Side-chain swaps in an antibody Fv against ribosomal protein uL24

We began with an antibody Fv that had no well-defined resting place on its target, the bacterial large ribosomal subunit protein uL24. Nothing was made or assayed, so every structure and binding effect here is a prediction.

Target: MRTMKIKTGDRVEVLAGKDRGKSGKVIQTFPPERRVVVEGLGRLTRHLRARGNQKGQLVTFWRPVDVSNVALLCPKCGKKTRVGAKTLDTGKRVRVCKKCHETI

Starting design: VH: EVKLVESGGGLVQPGGSLKLSCATSGFTFSSSSMYWVRQNSEKRLEWVAFIKYDGSRKFYADIVKGRFTISRDNAKNTLYLQMSRLKSEDTAMYYCTRERTLRIGDVLIPLGLVDWGQGTLVTVSA VL: DIQMTQTTSSLSASLGDRVTISCRASQDVGYQLNWYQQKPDGTVKLLIFYVKALQSGVPSRFSGSGSGTDYSLTISNLEQEDIATYFCQQGLRFPLTFGGGTKLEIL

Folding the sequences together gives this model.
């Protein structure tokens, strides 16, 4: 099973689509869909229909982007990078920047 | 009418195993992602596991990883939870729940746990 | 993990009252805040999703509000059927987490 390596709180740059080149913080993940929401991007609004005696409702959502279309901005070296992993002597798995090789 | 009916709970000793079932009707099960949520004796609700509508993705709470397996049989409209190496802290009422979603393009946005079964009680005691 | 706290575990009110149940998150959960009702017989249903959107079939006397880390469920014109325990829940990220619940009793 493939685990998403991008987590809430990471800063990412969008690599494709109309937001290509824009960056922001990941504020939500959708692991089942392999999607993330990047702060400030993809805002949309949907009108949910009234039912019975309930009024119709306007709800704001943010369109998730495919995790393959974002790259981590490494907090240590600042470069766009792919995320690696290593197992520490304690058995704990950590993420590693593939460009500067620091733990993320 | 949406129905979710859990079964398979019971009294088991520590280290034992149980398999829970959730029989469903009244909605398109094969299009619905599903959860197991449990409620302990202190009435706290705790998410246990998730399975995507097509079975392609499964996620577990850390405290059950490696011990519990969620699965589904879309031909029988049934959700399962295989529990192994049970501990006293697994004692709880186990609920089968259905995820509500909103489709945006090819993505399904979760909007909460819209349908809940009545629960099945699991008691782990020496 | 995101901790959800409902500091009021039990609350009593009279028929017709307006009651407010509070929920605090350990960090900003955005719009990913839901409310559930659990009746005394154990039956659970979704009341409110995305902070303030009412689930189908939920009476309009229920409303939700809040942002950031602080959220509220308000029941106006309290009715006998509203005897239940109310839970908030964040959907921002796994593990999904619930508040400890607020049990509502009618005097």
């Amino acid at each position: 099973m493939r685990t998403m390596k991008i987590k809430t709180g990471d800063r990412v740059e969008v690599l494709a689509g109309k937001d290509r080149g824009k960056s922001g913080k990941v504020i939500q993940t959708f692991p089942p869909e392999r999607r993330v929401v990047v702060e400030g991007l993809g805002r949309l609004t949907r009108h949910l229909r009234a039912r019975g005696n309930q009024k119709g409702q306007l709800v704001t959502f943010w369109r998730p982007v495919d995790v393959s279309n974002v790259a981590l901005l490494c907090p240590k070296c600042g470069k766009k990078t792919r995320v690696g992993a290593k197992t520490l002597d304690t058995g704990k798995r950590v993420r590693v920047c593939k460009k500067c090789h620091e733990t993320i | 009418e949406v129905k979710l009916v859990e079964s398979g709970g019971g009294l088991v000793q520590p280290g034992g195993s149980l398999k829970l079932s959730c029989a469903t009707s009244g909605f398109t099960f094969s299009s619905s992602s599903m959860y197991w949520v449990r409620q302990n004796s202190e009435k706290r609700l705790e998410w246990v596991a998730f399975i995507k509508y097509d079975g392609s993705r499964k996620f577990y709470a850390d405290i059950v990883k490696g011990r519990f397996t969620i699965s589904r049989d879309n031909a029988k409209n049934t959700l399962y939870l295989q529990m192994s190496r049970l501990k006293s802290e697994d004692t709880a009422m186990y609920y089968c729940t259905r995820e509500r979603t909103l489709r945006i393009g090819d993505v399904l946005i979760p909007l909460g746990l819209v349908d809940w079964g009545q629960g099945t009680l699991v008691t782990v005691s020496a | 993990d995101i901790q959800m706290t409902q500091t009021t575990s039990s609350l009593s009110a009279s028929l017709g009252d307006r009651v407010t149940i509070s929920c605090r998150a350990s960090q900003d959960v955005g719009y990913q805040l839901n409310w559930y009702q659990q009746k005394p017989d154990g039956t659970v249903k979704l009341l409110i999703f995305y902070v303030k959107a009412l689930q189908s079939g939920v009476p309009s006397r229920f409303s939700g509000s809040g942002s950031g880390t602080d959220y509220s469920l308000t029941i106006s014109n309290l009715e006998q059927e509203d005897i239940a325990t109310y839970f908030c829940q964040q959907g921002l990220r796994f593990p999904l987490t619930f508040g400890g619940g607020t049990k509502l009793e009618i005097l």

Numbering runs sequentially along each chain. Each variant was built on and compared with the best design so far, the template.

1. The first swap was R to W at heavy-chain position 100, in CDR-H3, where the arginine had no assignable contacts. With it, the binder appeared to bind far more tightly, and this became the template. The Fv now had a defined pose, with W100 against target L48. The broad indole ring probably gave the loop a hydrophobic anchor.

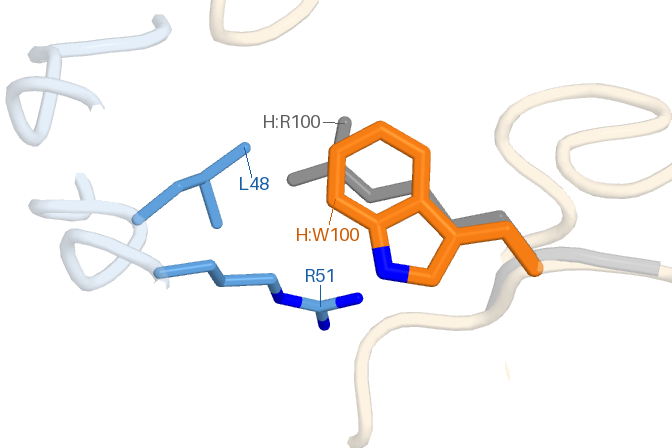
Heavy-chain R to W at position 100 near target L48 and R51, with the old binder overlaid on the new pose, the old side chain gray, the new orange and the target blue. These views use one predicted model apiece and draw its polar contacts as dashes; the description keeps to bonds found in a majority of the models.

2. Next came S to M at heavy-chain position 33, I to Y at heavy-chain 109 and S to G at light-chain 56. S33 had no lasting contact, I109 touched target F30, F61 and P64, and S56 touched target Q54. The binder was now predicted to bind more readily, and all three swaps joined the template. Y109 kept the isoleucine's partners, added target V37 and hydrogen-bonded to the target W62 backbone. G56 hydrogen-bonded through its backbone to target Q54, while M33 stayed unengaged. Tyrosine plausibly suited this aromatic patch, but no swap was isolated.

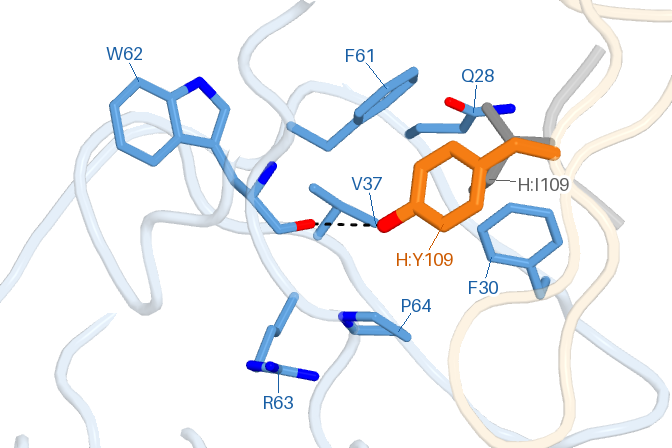
Heavy-chain I to Y at position 109, with target F30, V37, F61, W62 and P64.

3. We swapped L to V at light-chain position 92, in CDR-L3, where leucine rested on target T8 and Q28. Set against the template, this variant was a far weaker predicted binder. Valine kept both partners and gained a backbone hydrogen bond to target T29, but heavy-chain W100 lost target L48, R49 and A50. The shorter, beta-branched side chain may have tilted the Fv off that anchor.

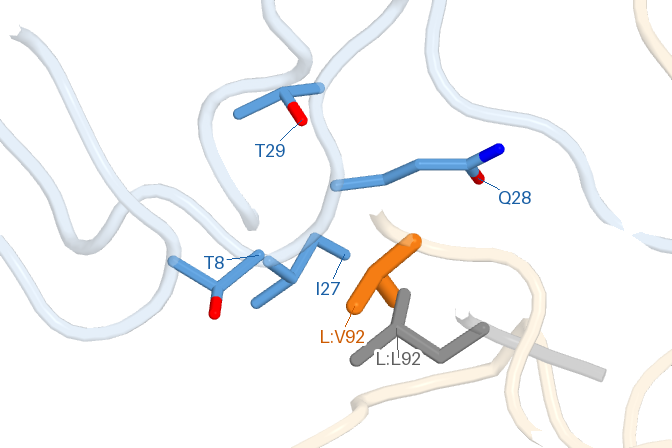
Light-chain L to V at position 92, with target T8, I27, Q28 and T29.

4. Y to F at light-chain position 50 altered a CDR-L2 ring lying against target V59 and F61. Taken on its own, the swap appeared to disfavor binding strongly. F50 touched only target F61. The polar hydroxyl may have mattered, though the contacts hardly explained so large an effect.

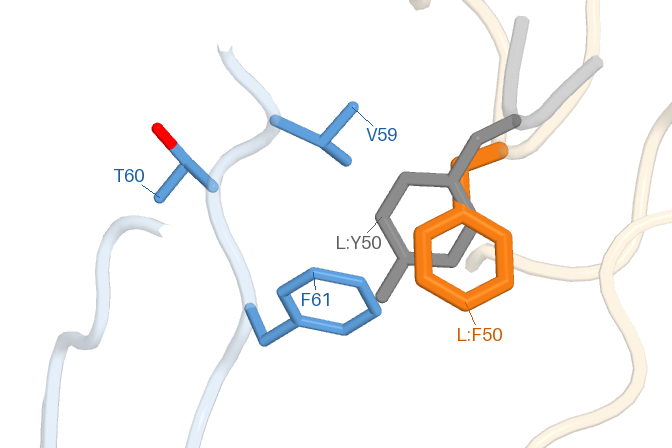
Light-chain Y to F at position 50, with target V59, T60 and F61.

5. Q to R at light-chain position 32 replaced a CDR-L1 glutamine that touched and hydrogen-bonded to target Q28. The modelled complex seemed more loosely bound. Arginine kept the contact without the hydrogen bond, suggesting that the shorter, neutral amide fitted its partner better.

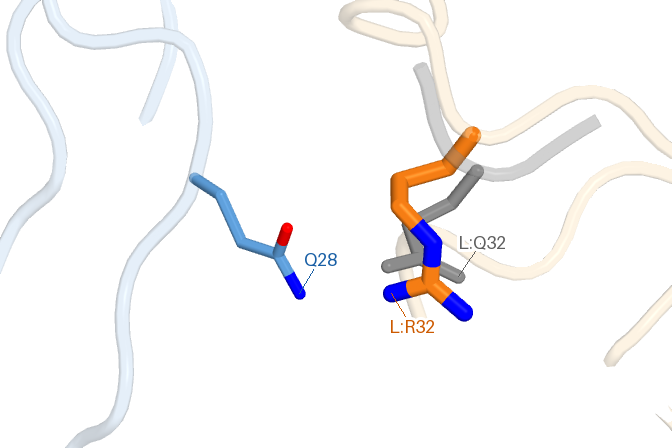
Light-chain Q to R at position 32, with target Q28.

6. We tried L to E at light-chain position 92, the leucine beside target T8 and Q28. Binding held about steady, per the model, and the template stood. Glutamate left target Q28 but hydrogen-bonded to target T8 and T29. Those bonds may have offset the lost packing, including some in CDR-H3.

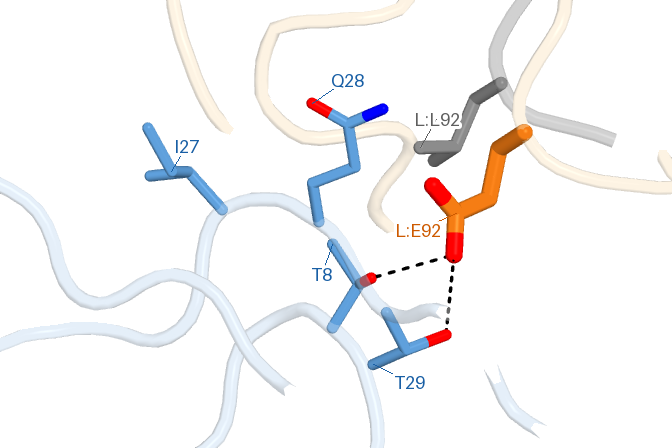
Light-chain L to E at position 92, with target T8, I27, Q28 and T29.

7. This variant combined I to T at heavy-chain position 104, G to A at light-chain 30 and L to F at light-chain 92. I104 had touched target L44 and F61, G30 had grazed target I27, and L92 had met target T8 and Q28. With these swaps, the binder appeared to bind far less tightly. T104 only brushed target L44 and P64, A30 met target I27 and Q28, and F92 kept just Q28. A small polar residue perhaps suited the hydrophobic patch poorly, though any of the three could have been responsible.

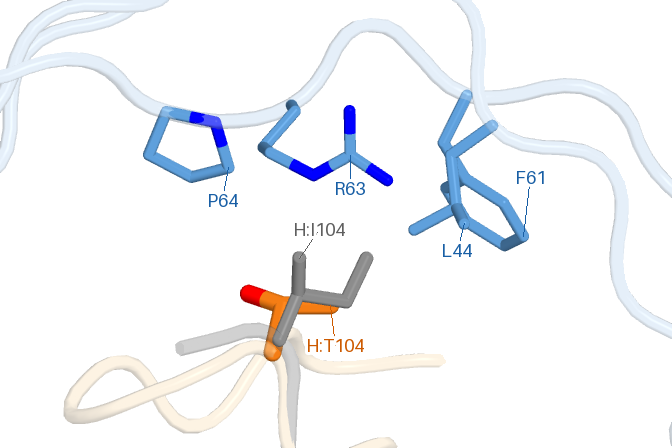
Heavy-chain I to T at position 104, with target L44, F61, R63 and P64.

8. Three heavy-chain swaps followed: W to S at position 100, V to T at 107 and Y to F at 109. W100 had covered target L48, R49 and A50, and V107 target F30, E33, R35 and P64. Y109 had filled the patch around target F61 and bonded to the W62 backbone. The binder was now expected to bind far less readily. The pose shifted, S100 held no steady contact and F109 lacked the hydrogen bond, while T107 bonded to target R35 and R63. Losing the indole and hydroxyl may have unseated the loop, but their effects could not be separated.

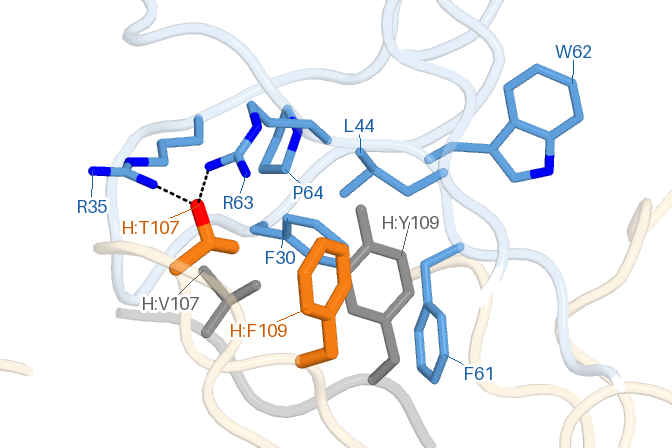
Heavy-chain Y to F at position 109 and V to T at 107, with target F30, R35, F61, W62, R63 and P64.

9. We combined D to E at heavy-chain position 106, V to T at heavy-chain 107 and L to I at light-chain 54. D106 had touched target E33 and formed a salt bridge with R35, V107 had nestled beside them, and L54 had skimmed target Q57. This variant was a far weaker predicted binder than the template. It had no reliable pose, leaving no contacts to show which swap was costly.

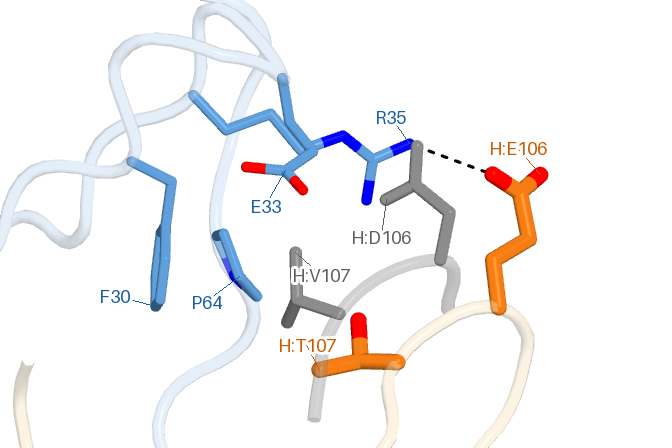
Heavy-chain V to T at position 107 and D to E at 106, with target F30, E33, R35 and P64.

10. V to L at heavy-chain position 114 lengthened a CDR-H3 side chain that just reached target A50 and R51. By itself, the swap appeared to favor binding, and it entered the template. Leucine settled against both residues, its extra carbon probably closing a gap.

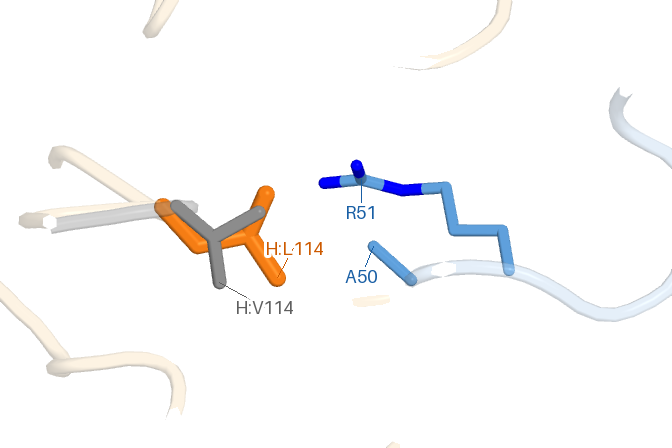
Heavy-chain V to L at position 114, with target A50 and R51.

11. W to F at heavy-chain position 100 shrank the ring resting on target L48 and A50. The modelled complex seemed far more loosely bound. F100 kept only target A50, and heavy-chain L102, I104 and Y109 each lost a partner. Aromatic character alone seemed insufficient, and tryptophan's breadth may have braced the whole loop.

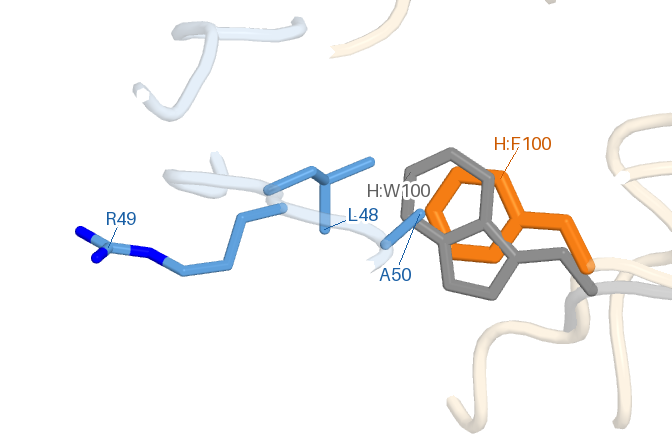
Heavy-chain W to F at position 100, with target L48, R49 and A50.

12. We tried L to V at light-chain position 92 on the updated template, where leucine touched target Q28. Binding dropped sharply, per the model. Valine only grazed target T8, and heavy-chain I104 and D106 lost target P64 and E33, respectively. Again, a short side chain here seemed to disturb distant contacts.

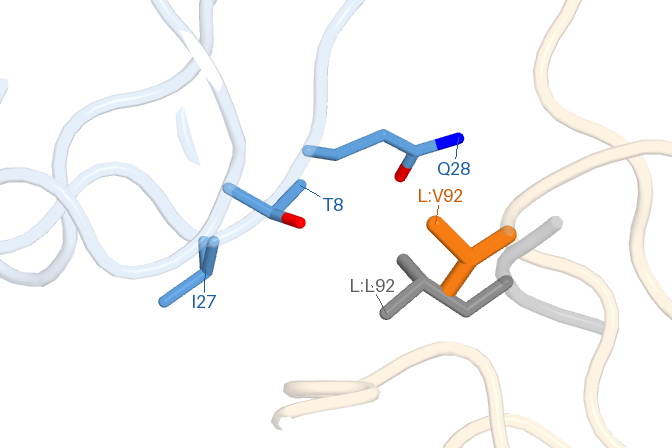
Light-chain L to V at position 92, with target T8, I27 and Q28.

13. Y to R at light-chain position 50 replaced the ring against target V59 and F61. With this swap, the binder appeared to bind about as tightly, so the template stayed. Arginine left target V59, kept F61 and hydrogen-bonded to the T60 backbone. Since phenylalanine had fared badly, the site may have preferred a long side chain with a polar tip.

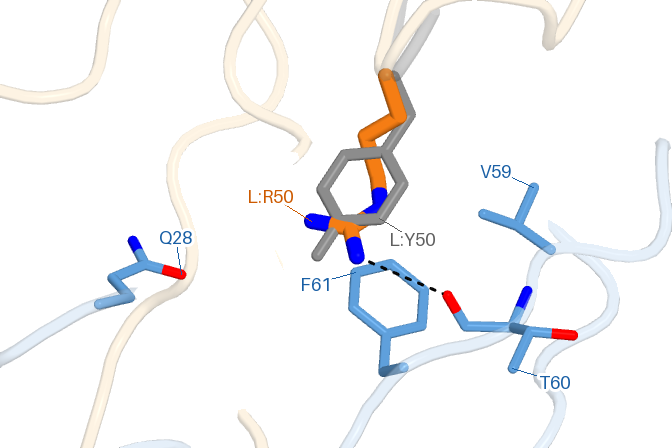
Light-chain Y to R at position 50, with target V59, T60 and F61.

14. We swapped L to D at light-chain position 92, the leucine touching target Q28. The binder was now predicted to bind less readily. Aspartate touched and hydrogen-bonded to target T8, without glutamate's bond to T29, and several CDR-H3 contacts were lost. Its shorter reach was a likelier cause than its charge, which glutamate shared.

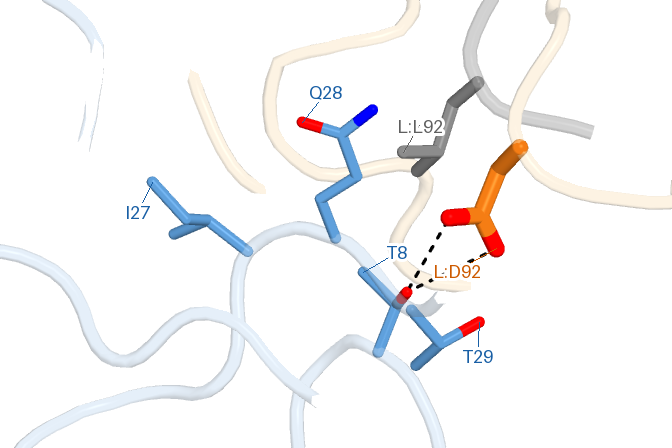
Light-chain L to D at position 92, with target T8, I27, Q28 and T29.

15. This variant carried heavy-chain D to S at position 106, L to D at 108 and L to Y at 111. D106 had paired with target R35, L108 had brushed target F30, and L111 had leaned on target F61. Against the template, it was a far weaker predicted binder. No dependable pose emerged. Removing a salt bridge, placing charge near a phenylalanine or crowding target F61 could each have contributed.

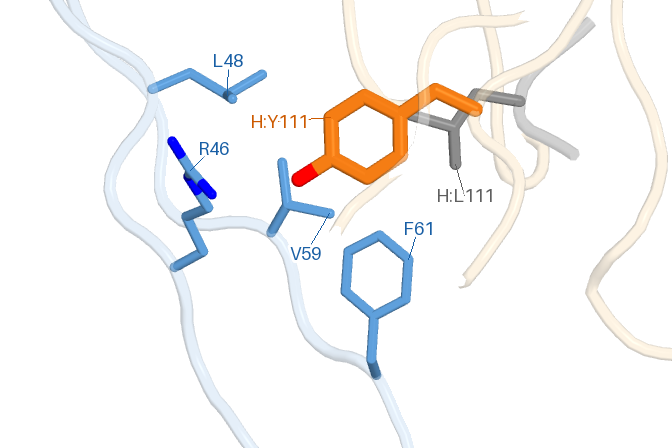
Heavy-chain L to Y at position 111, with target R46, L48, V59 and F61.

The best design was variant 10, predicted to bind far better than the start, with a confidently modelled interface. It carried heavy-chain M33, W100, Y109 and L114, and light-chain G56.

Final design: VH: EVKLVESGGGLVQPGGSLKLSCATSGFTFSSSMMYWVRQNSEKRLEWVAFIKYDGSRKFYADIVKGRFTISRDNAKNTLYLQMSRLKSEDTAMYYCTREWTLRIGDVLYPLGLLDWGQGTLVTVSA VL: DIQMTQTTSSLSASLGDRVTISCRASQDVGYQLNWYQQKPDGTVKLLIFYVKALQGGVPSRFSGSGSGTDYSLTISNLEQEDIATYFCQQGLRFPLTFGGGTKLEIL

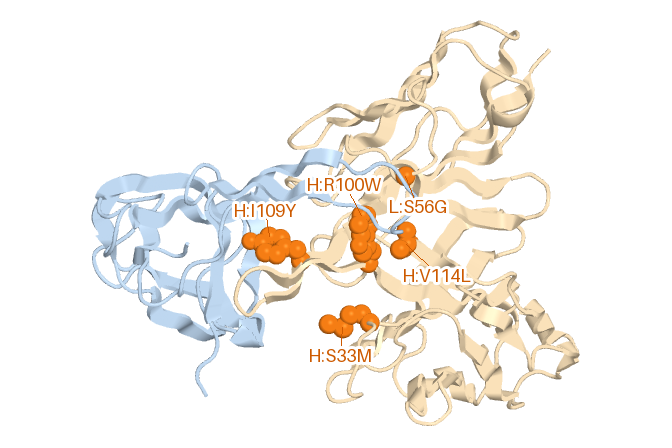
The final complex, target pale blue and binder pale orange, with side chains differing from the start as orange spheres.

So what did this target want? The predictions favored a largely hydrophobic heavy-chain CDR-H3, with tryptophan at 100 against target L48 and leucine at 114 against target A50 and R51. Heavy-chain L102, I104, V107, Y109 and L111 covered the surface around target F30 and F61, with Y109 also bonding to the target backbone. Heavy-chain D106 and D115 paired with target R35 and R51. Support for these last seven came from contacts or combined swaps only.

On the light chain, the predictions favored glutamine at 32 facing target Q28, tyrosine or arginine at 50 beside target F61, and leucine or glutamate at 92. They argued against a smaller ring at heavy-chain 100 and, on the light chain, arginine at 32, phenylalanine at 50, and valine or aspartate at 92.